# A nanobody against a RelE/ParE family toxin

An aspartate sat on a helix of our target, a negative charge among largely greasy neighbours, and the starting nanobody laid the backbone of its CDR2 loop against it. The target was a RelE/ParE family toxin from a type II toxin-antitoxin system in Acidobacteriota. Every structure and outcome here came from computation, and none was measured at the bench.

The target sequence: MHELPLTADDHSVHSRGADTELAEAREWYAHQREDLDLEFMQSIDDAFSRIVANPHQYPNVYRSLRRCVVHRFPFAIFYELAVDEVKVIAVFHSRRDPERWKSRG

The starting nanobody: QVQLVESGGGLVQAGGSLRLSCAASGFTSIILAMAWYRQAPGKEREWVAAIMGFVNTTKYADSVKGRFTISRDNAKNTVYLQMNSLKPEDTAVYYCYVLTSSFYWGQGTQVTVSA

Predicted complex (target, then binder):
């Protein structure tokens, strides 16, 4: 029950952030089926459009982190608001260990 | 160095048109969205339109639907706002906004619509 290490702010997390996660997912879907990567990126665009249009619509799920579910794909976008401005922290697969995104916040 | 350069603002009569441009350069992160916001005197800054970074999905505030069109030239990394059927209520400073893993604002360009 207490076996997981407590997270510390790990400065290396920012070098692996949302850009890397999106690129890896896009590449994986590109190898699965024709145009699945495009469908994935459309769902990502739709999720970001909801965040941009109303960034307060999603409640905090952990400290200052908010979560927006990506439709049709098992991903979520984690972001923070700083004076009504969005900072994207991670784009994670839904079944991943929550400690991976909590350590970035 | 990240730069956002807005242009195309000015004075126009009601019913007229203007086209705003925002040239984005110096980004090392993926651009997730590009957007326009506006702020009229004495009012809070409000979102106007957005174009998403991957497949160019567009979204509009209700107050501008049917009159404004956002578009993007990916080769120039430039976003445009075509504003038609302008009303005095559209008078504001218009700001370019770029979302990456962070966020960036332009300096703003004034649009004034006279009755």
């Amino acid at each position: 029950m207490h076996e997981l290490p407590l997270t510390a702010d790990d400065h290396s997390v920012h070098s692996r952030g949302a850009d890397t996660e999106l690129a890896e997912a896009r590449e994986w879907y590109a190898h699965q089926r024709e145009d699945l990567d495009l469908e994935f990126m459309q769902s990502i665009d739709d999720a970001f459009s909801r965040i941009v249009a109303n960034p307060h619509q999603y409640p905090n799920v952990y400290r200052s982190l908010r979560r927006c579910v990506v439709h049709r794909f098992p991903f979520a976008i984690f972001y923070e608001l700083a004076v009504d401005e969005v900072k994207v922290i991670a784009v994670f697969h839904s079944r991943r260990d929550p400690e991976r995104w909590k350590s970035r916040g | 160095q990240v730069q956002l350069v807005e242009s195309g603002g000015g004075l126009v009569q009601a019913g007229g048109s203007l086209r705003l441009s925002c040239a984005a350069s110096g980004f090392t992160s993926i651009i997730l969205a590009m957007a326009w916001y506006r702020q009229a005197p004495g009012k809070e800054r409000e979102w106007v339109a957005a174009i998403m970074g991957f497949v160019n999905t567009t979204k509009y505030a209700d107050s501008v639907k049917g009159r404004f069109t956002i578009s993007r030239d990916n080769a120039k990394n430039t976003v445009y706002l075509q504003m038609n059927s302008l009303k005095p209520e559209d008078t504001a400073v218009y700001y370019c906004y770029v979302l990456t893993s962070s966020f960036y604002w332009g300096q703003g360009t004034q649009v004034t619509v006279s009755a």

Residues were numbered sequentially along each chain, without an antibody numbering scheme. That aspartate was the target's D45, and binder residues 54 to 56 made backbone hydrogen bonds to it. On one side, CDR1 reached the target's D19. On the other, CDR3 lay along a target strand running from E85 to V88. Each step made a single edit to the best design so far, which we will call the parent.

## The CDR1 edge and the helical face

The first edit, S29->T, probably left the binder holding the target less tightly, according to the prediction. Serine and threonine alike only grazed the target's D19 from this spot in CDR1, but the binder's neighbouring I30 lost its backbone hydrogen bond to that residue. The added methyl may have nudged the loop, though the contacts offered no firm explanation. We kept serine.

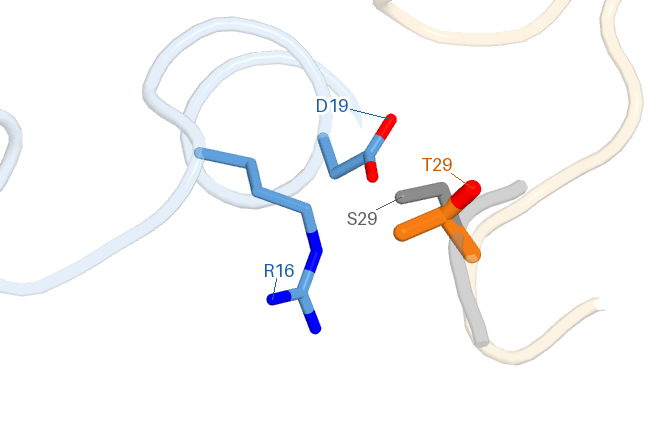
S29->T near the target's R16 and D19, with the old side chain in gray, the new one in orange and target residues in blue, as in every close-up. The close-ups each come from a single predicted structure, whose polar contacts are dashed; a bond that most other predictions lack is treated as absent in the text.

Next came F54->Y in CDR2: predicted binding deteriorated against the parent. Both rings rested on the target's L22, M41, I44 and D45, and both residues kept the backbone hydrogen bond to D45, although the binder's I30 again lost its bond to D19. Tyrosine's hydroxyl gained no partner, so it may have been a liability on this mostly nonpolar patch. The edit was dropped.

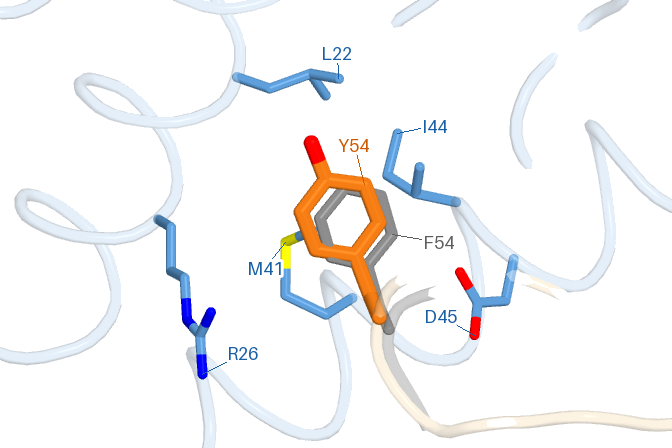
F54->Y among the target's L22, R26, M41, I44 and D45.

## Between CDR3 and CDR2

Y97->L yielded a binder predicted to grip the target more firmly than the parent. At the base of CDR3, tyrosine had only brushed the target's V86, and leucine only brushed its V52. The larger changes were nearby: the binder's F103 left the target's E85 and settled on V52, while the binder's L99 came off V86. Removing a bulky ring plausibly let the loop reseat itself. This became the parent.

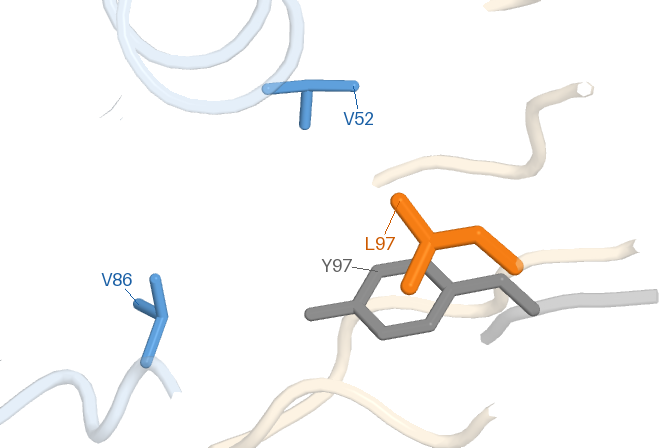
Y97->L beside the target's V52 and V86.

Back in CDR2, variant V55->G behaved in the model as a severely compromised binder. Valine had rested against the target's Q42 and D45, whereas glycine retained only the backbone hydrogen bond to D45. The binder's F54 also lost touch with I44, and its I30 stopped leaning on D19. Removing the side chain probably cost both surface contact and loop rigidity, so valine stayed.

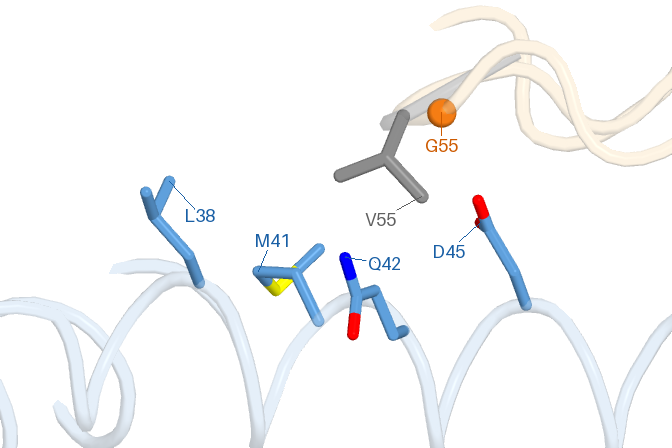
V55->G facing the target's L38, M41, Q42 and D45.

With M52->V in place, predicted binding fell sharply. The binder's methionine had stretched across the target's D45, F48 and S49. With valine, the complex could not be modelled reliably, so there were no new contacts to read. A short side chain that branches next to the backbone may have been unable to span that surface. We set it aside.

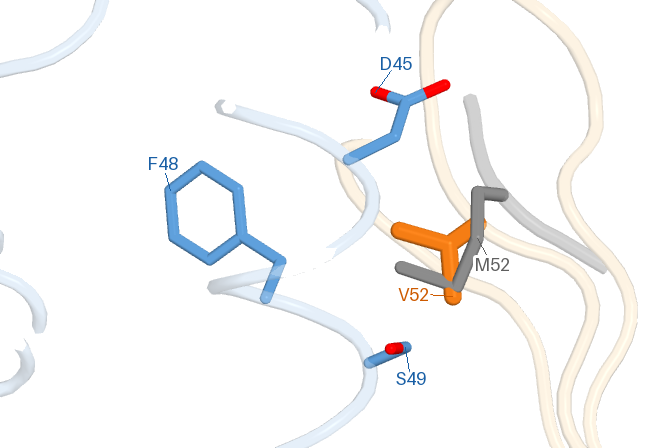
M52->V on the binder, with the target's D45, F48 and S49.

V55->I probably left the modelled binding about as tight as before. Isoleucine kept the contact with the target's Q42 and the backbone bond to D45, and traded packing against D45 for packing against M41. The site evidently had room for another carbon but seemed to gain nothing from it. The parent was unchanged.

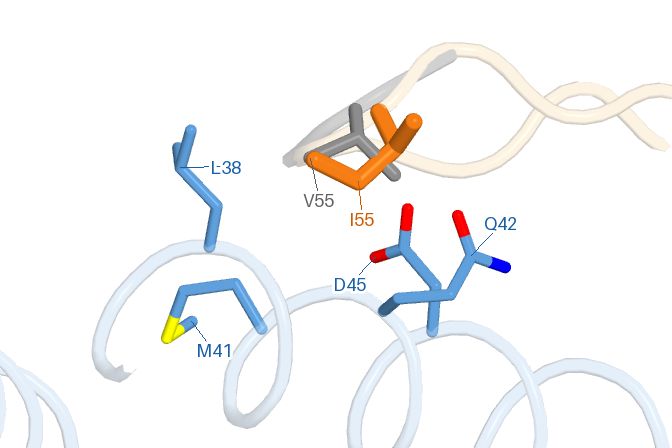
V55->I alongside the target's L38, M41, Q42 and D45.

Then F54->L: predicted binding improved over the parent. Leucine gave up the ring's reach to the target's L22 but kept M41, I44 and D45, along with the backbone hydrogen bond. Around it, the binder's V55 picked up M41, and its T57 formed a hydrogen bond to D45. A smaller hydrophobic side chain may have allowed the whole loop to sit more snugly on the helix. We carried leucine forward with L97.

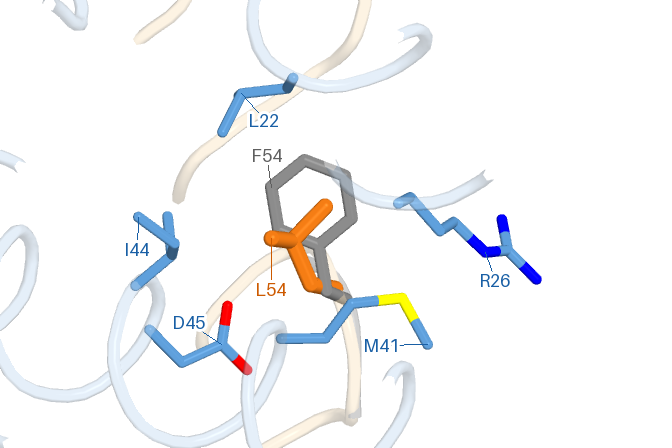
F54->L with the target's L22, R26, M41, I44 and D45.

## The target strand

F103->S yielded a binder expected to hold on more firmly than its parent. In CDR3, phenylalanine had covered the target's V52 and V86 and paired backbone to backbone with V86. Serine preserved that pairing, added a hydrogen bond to the V86 backbone and lay against E85. Meanwhile, the binder's framework Y37 took up contact with V52, and its L99 left F48 and returned to V86.

An exposed strand edge offers polar backbone groups, which a small hydroxyl can satisfy. That probably helped here, with the neighbours making up for the missing ring. Serine joined the parent.

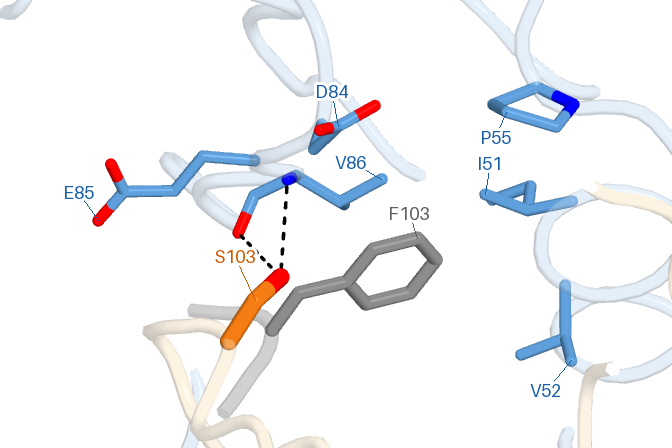
F103->S near the target's V52, D84, E85 and V86.

## The CDR2 loop around D45

Variant L54->R came out of the prediction as a badly weakened binder. Leucine's contacts with the target's M41, I44 and D45 vanished, as did the backbone bonds to D45 from binder positions 54 and 56. We might have expected arginine to pair with the aspartate, but it lay against the target's R26, positive charge beside positive charge. Repulsion and lost packing probably both contributed, and leucine stayed.

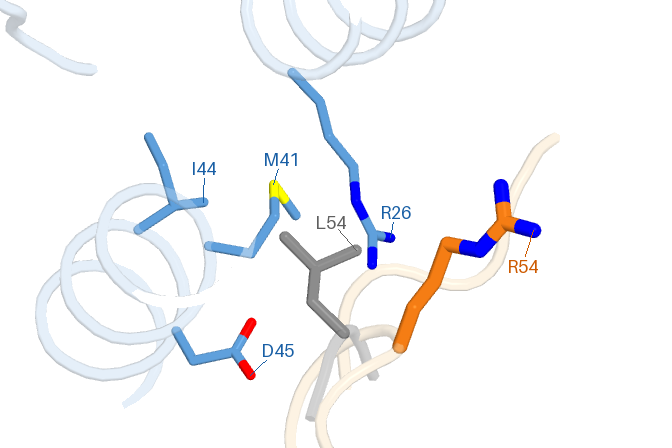
L54->R with the target's R26, M41, I44 and D45.

With L54->H in place, computed binding fell. Histidine kept the target's M41 and D45 and even added a hydrogen bond to D45, but it lost leucine's contact with I44. The binder's N56 and T57 lost their own bonds to D45, and its V55 slipped off M41. One new polar interaction apparently could not pay for a poorer fit along the loop. The edit was not kept.

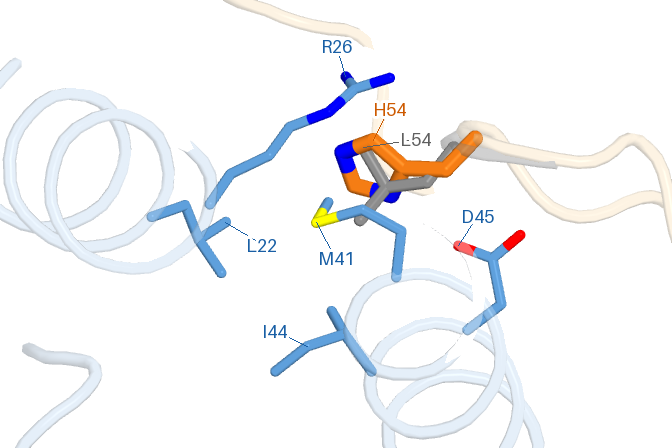
L54->H amid the target's L22, R26, M41, I44 and D45.

V55->T probably left the binder about level with the parent in predicted affinity. Threonine, shaped much like valine, stayed on the target's M41, Q42 and D45 and added hydrogen bonds to Q42 and D45. However, it lost L38, and the binder's N56 and T57 gave up their bonds to D45. The gains and losses seemed to cancel, and we retained valine.

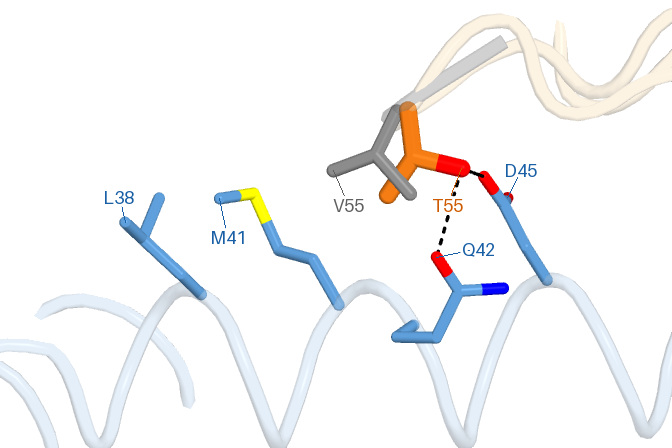
V55->T against the target's L38, M41, Q42 and D45.

Next, M52->L: modelled binding held steady. Leucine covered the same target residues as methionine, D45, F48 and S49. Elsewhere on the binder, L99 gained F48 and V88 and T57 gained a backbone bond to D45, while L54 eased off D45 and S103 off E85. Set beside the valine result, this suggested that position 52 needed a hydrophobic side chain with enough reach. Methionine remained.

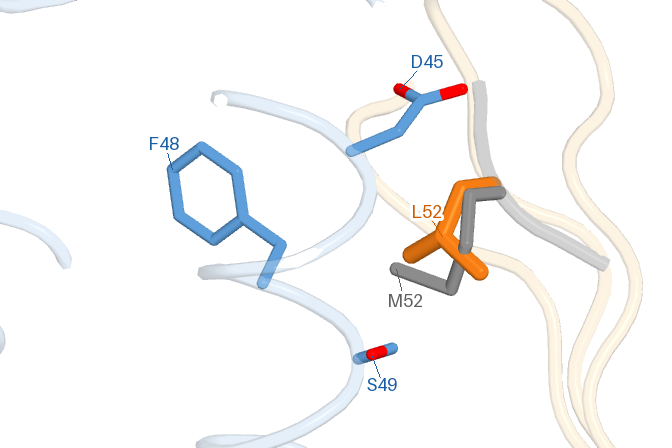
M52->L on the binder, across the target's D45, F48 and S49.

## Where strand and helix meet the loops

S103->E yielded a binder predicted to grip far less firmly than the parent. Glutamate touched the target's E85 and V86 and still made a hydrogen bond to the V86 backbone, but serine's backbone-to-backbone pairing was gone. The binder's L99 gained V88, while its T57 loosened against D45. Disturbed strand pairing was a likely cost, and so perhaps was a negative charge near the target's acidic D84 and E85. We kept serine.

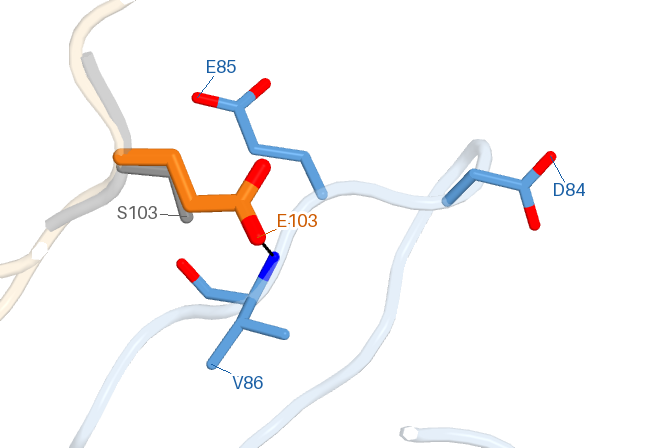
S103->E next to the target's D84, E85 and V86.

In CDR2, variant G53->A behaved as a weaker binder in the computation. Neither residue had more than glancing contact with the target's D45. The binder's L54 now reached L22, but its N56 lost the backbone bond to D45. Glycine permits backbone angles that alanine resists, so the loop may have relied on that freedom. Glycine stayed.

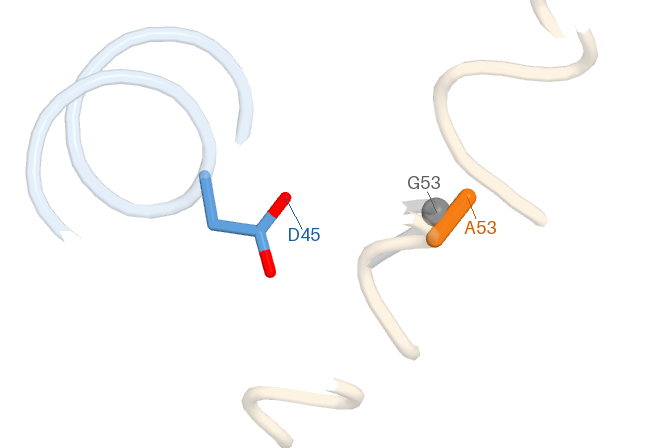
G53->A close to the target's D45.

With L99->I in place, predicted binding dropped steeply. In CDR3, leucine had sat against the target's V86, while isoleucine only skimmed V52, V86 and V88. The binder's K59 also lost a salt bridge with the target's D46, and new contacts from its L32 to V88 and its T57 to D45 did not compensate. Since the two side chains are isomers, shape was the likely problem. The edit was discarded.

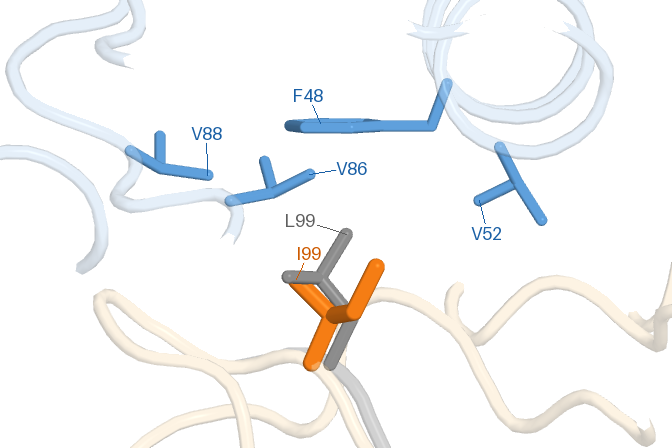
L99->I among the target's F48, V52, V86 and V88.

L54->I probably left the binder much less tightly attached, in the model's view. Isoleucine kept the target's M41 and D45 and the backbone hydrogen bond, but it no longer reached I44, and the binder's T57 lost its hold on D45. As at position 99, moving the branch closer to the backbone seemed to spoil the fit, even with hydrophobicity preserved. Leucine stayed.

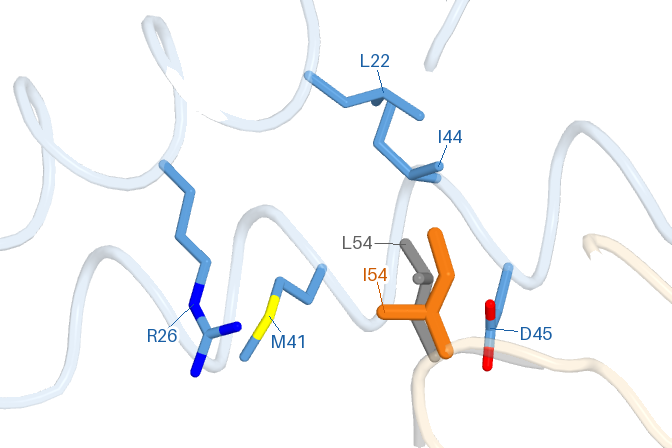
L54->I with the target's L22, R26, M41, I44 and D45.

## The rim of the interface

Then K59->S: predicted binding held about even with the parent. This CDR2 lysine had formed the salt bridge with the target's D46 and leaned on S49, while serine made only faint contact with S49. Exposed salt bridges compete with water and often contribute little. That appeared true here, which also made the lost bridge an unlikely explanation for the L99->I result. Lysine was retained.

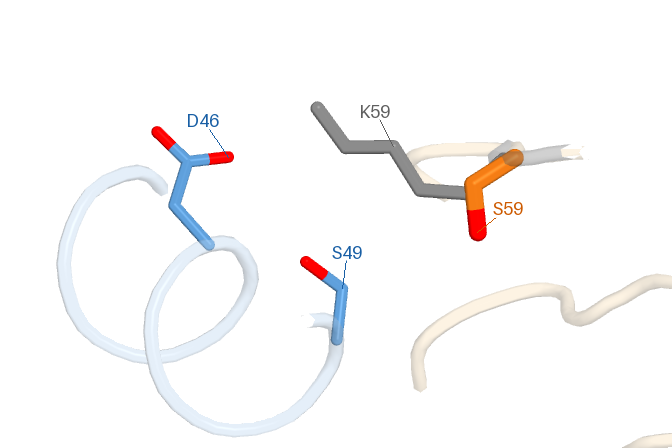
K59->S near the target's D46 and S49.

In CDR1, I30->T yielded a binder expected to grip about as firmly as the parent. Isoleucine had both packed against the target's D19 and made a backbone bond to it, whereas threonine hardly met it. The binder's N56 also lost its bond to D45, and its S103 came off E85. The D19 contact thus looked dispensable, a reason for caution in blaming earlier setbacks on its loss. The parent stood.

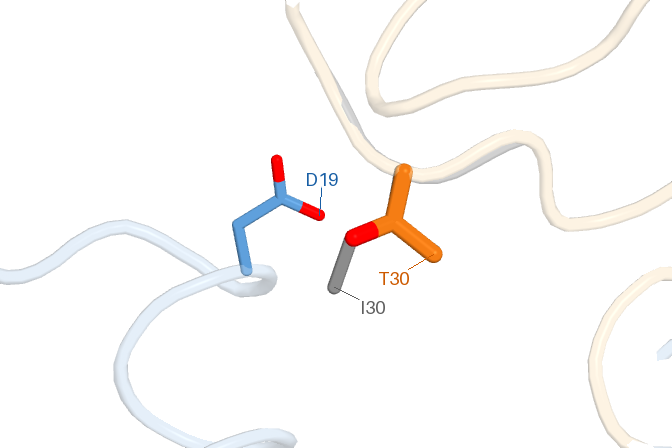
I30->T beside the target's D19.

Variant T57->A behaved, in the prediction, much like the parent. The CDR2 threonine had touched the target's D45 and hydrogen-bonded to it. Alanine scarcely reached it, and the binder's N56 lost its backbone bond too. Evidently not every bond to this aspartate was needed, perhaps because binder residues 54 and 55 still held it. We kept threonine.

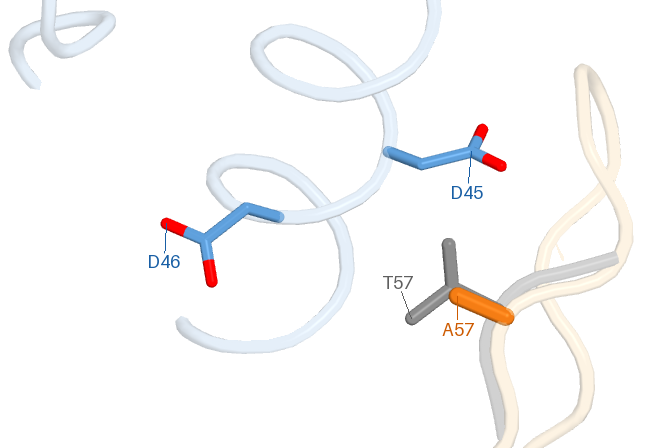
T57->A by the target's D45 and D46.

## The whole interface

The best design carried Y97->L, F54->L and F103->S. It was predicted to bind far better than the starting nanobody, and its interface was modelled with confidence.

Its sequence: QVQLVESGGGLVQAGGSLRLSCAASGFTSIILAMAWYRQAPGKEREWVAAIMGLVNTTKYADSVKGRFTISRDNAKNTVYLQMNSLKPEDTAVYYCLVLTSSSYWGQGTQVTVSA

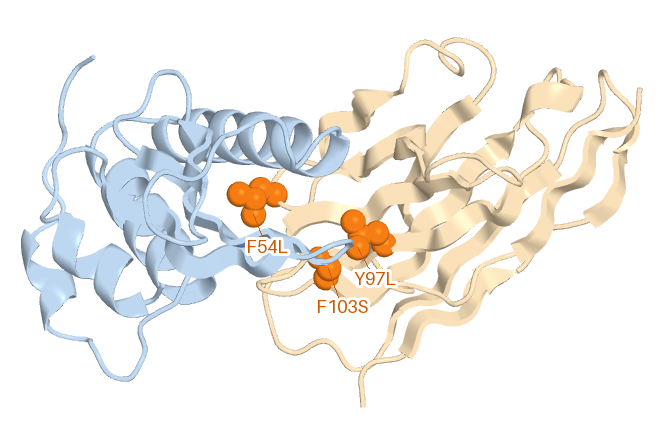
The final complex, with the target in pale blue, the binder in pale orange and the side chains that differ from the start as orange spheres.

So what did this target want? On the helix, the predictions favored CDR2 backbone hydrogen bonds to the target's D45, supported by well-fitted side chains. Binder position 52 needed methionine or leucine to span the target's D45, F48 and S49, and position 53 did better with glycine than alanine. Leucine was best at 54, lying on the target's M41 and I44, with phenylalanine behind it. Position 55 needed a side chain against the target's Q42, and valine, isoleucine and threonine served about equally.

Along the strand, the predictions favored backbone pairing with the target's V86 and V88, a small serine at binder position 103, leucine at 99, and leucine over tyrosine at 97. The side chains at binder positions 30, 57 and 59 could each be trimmed at little computed cost.

The predictions weighed against branching next to the backbone at binder positions 52, 54 and 99, and against threonine at 29, glycine at 55 and polar rings at 54. They also strongly disfavored placing like charges together, whether arginine at 54 beside the target's R26 or glutamate at 103 beside its E85.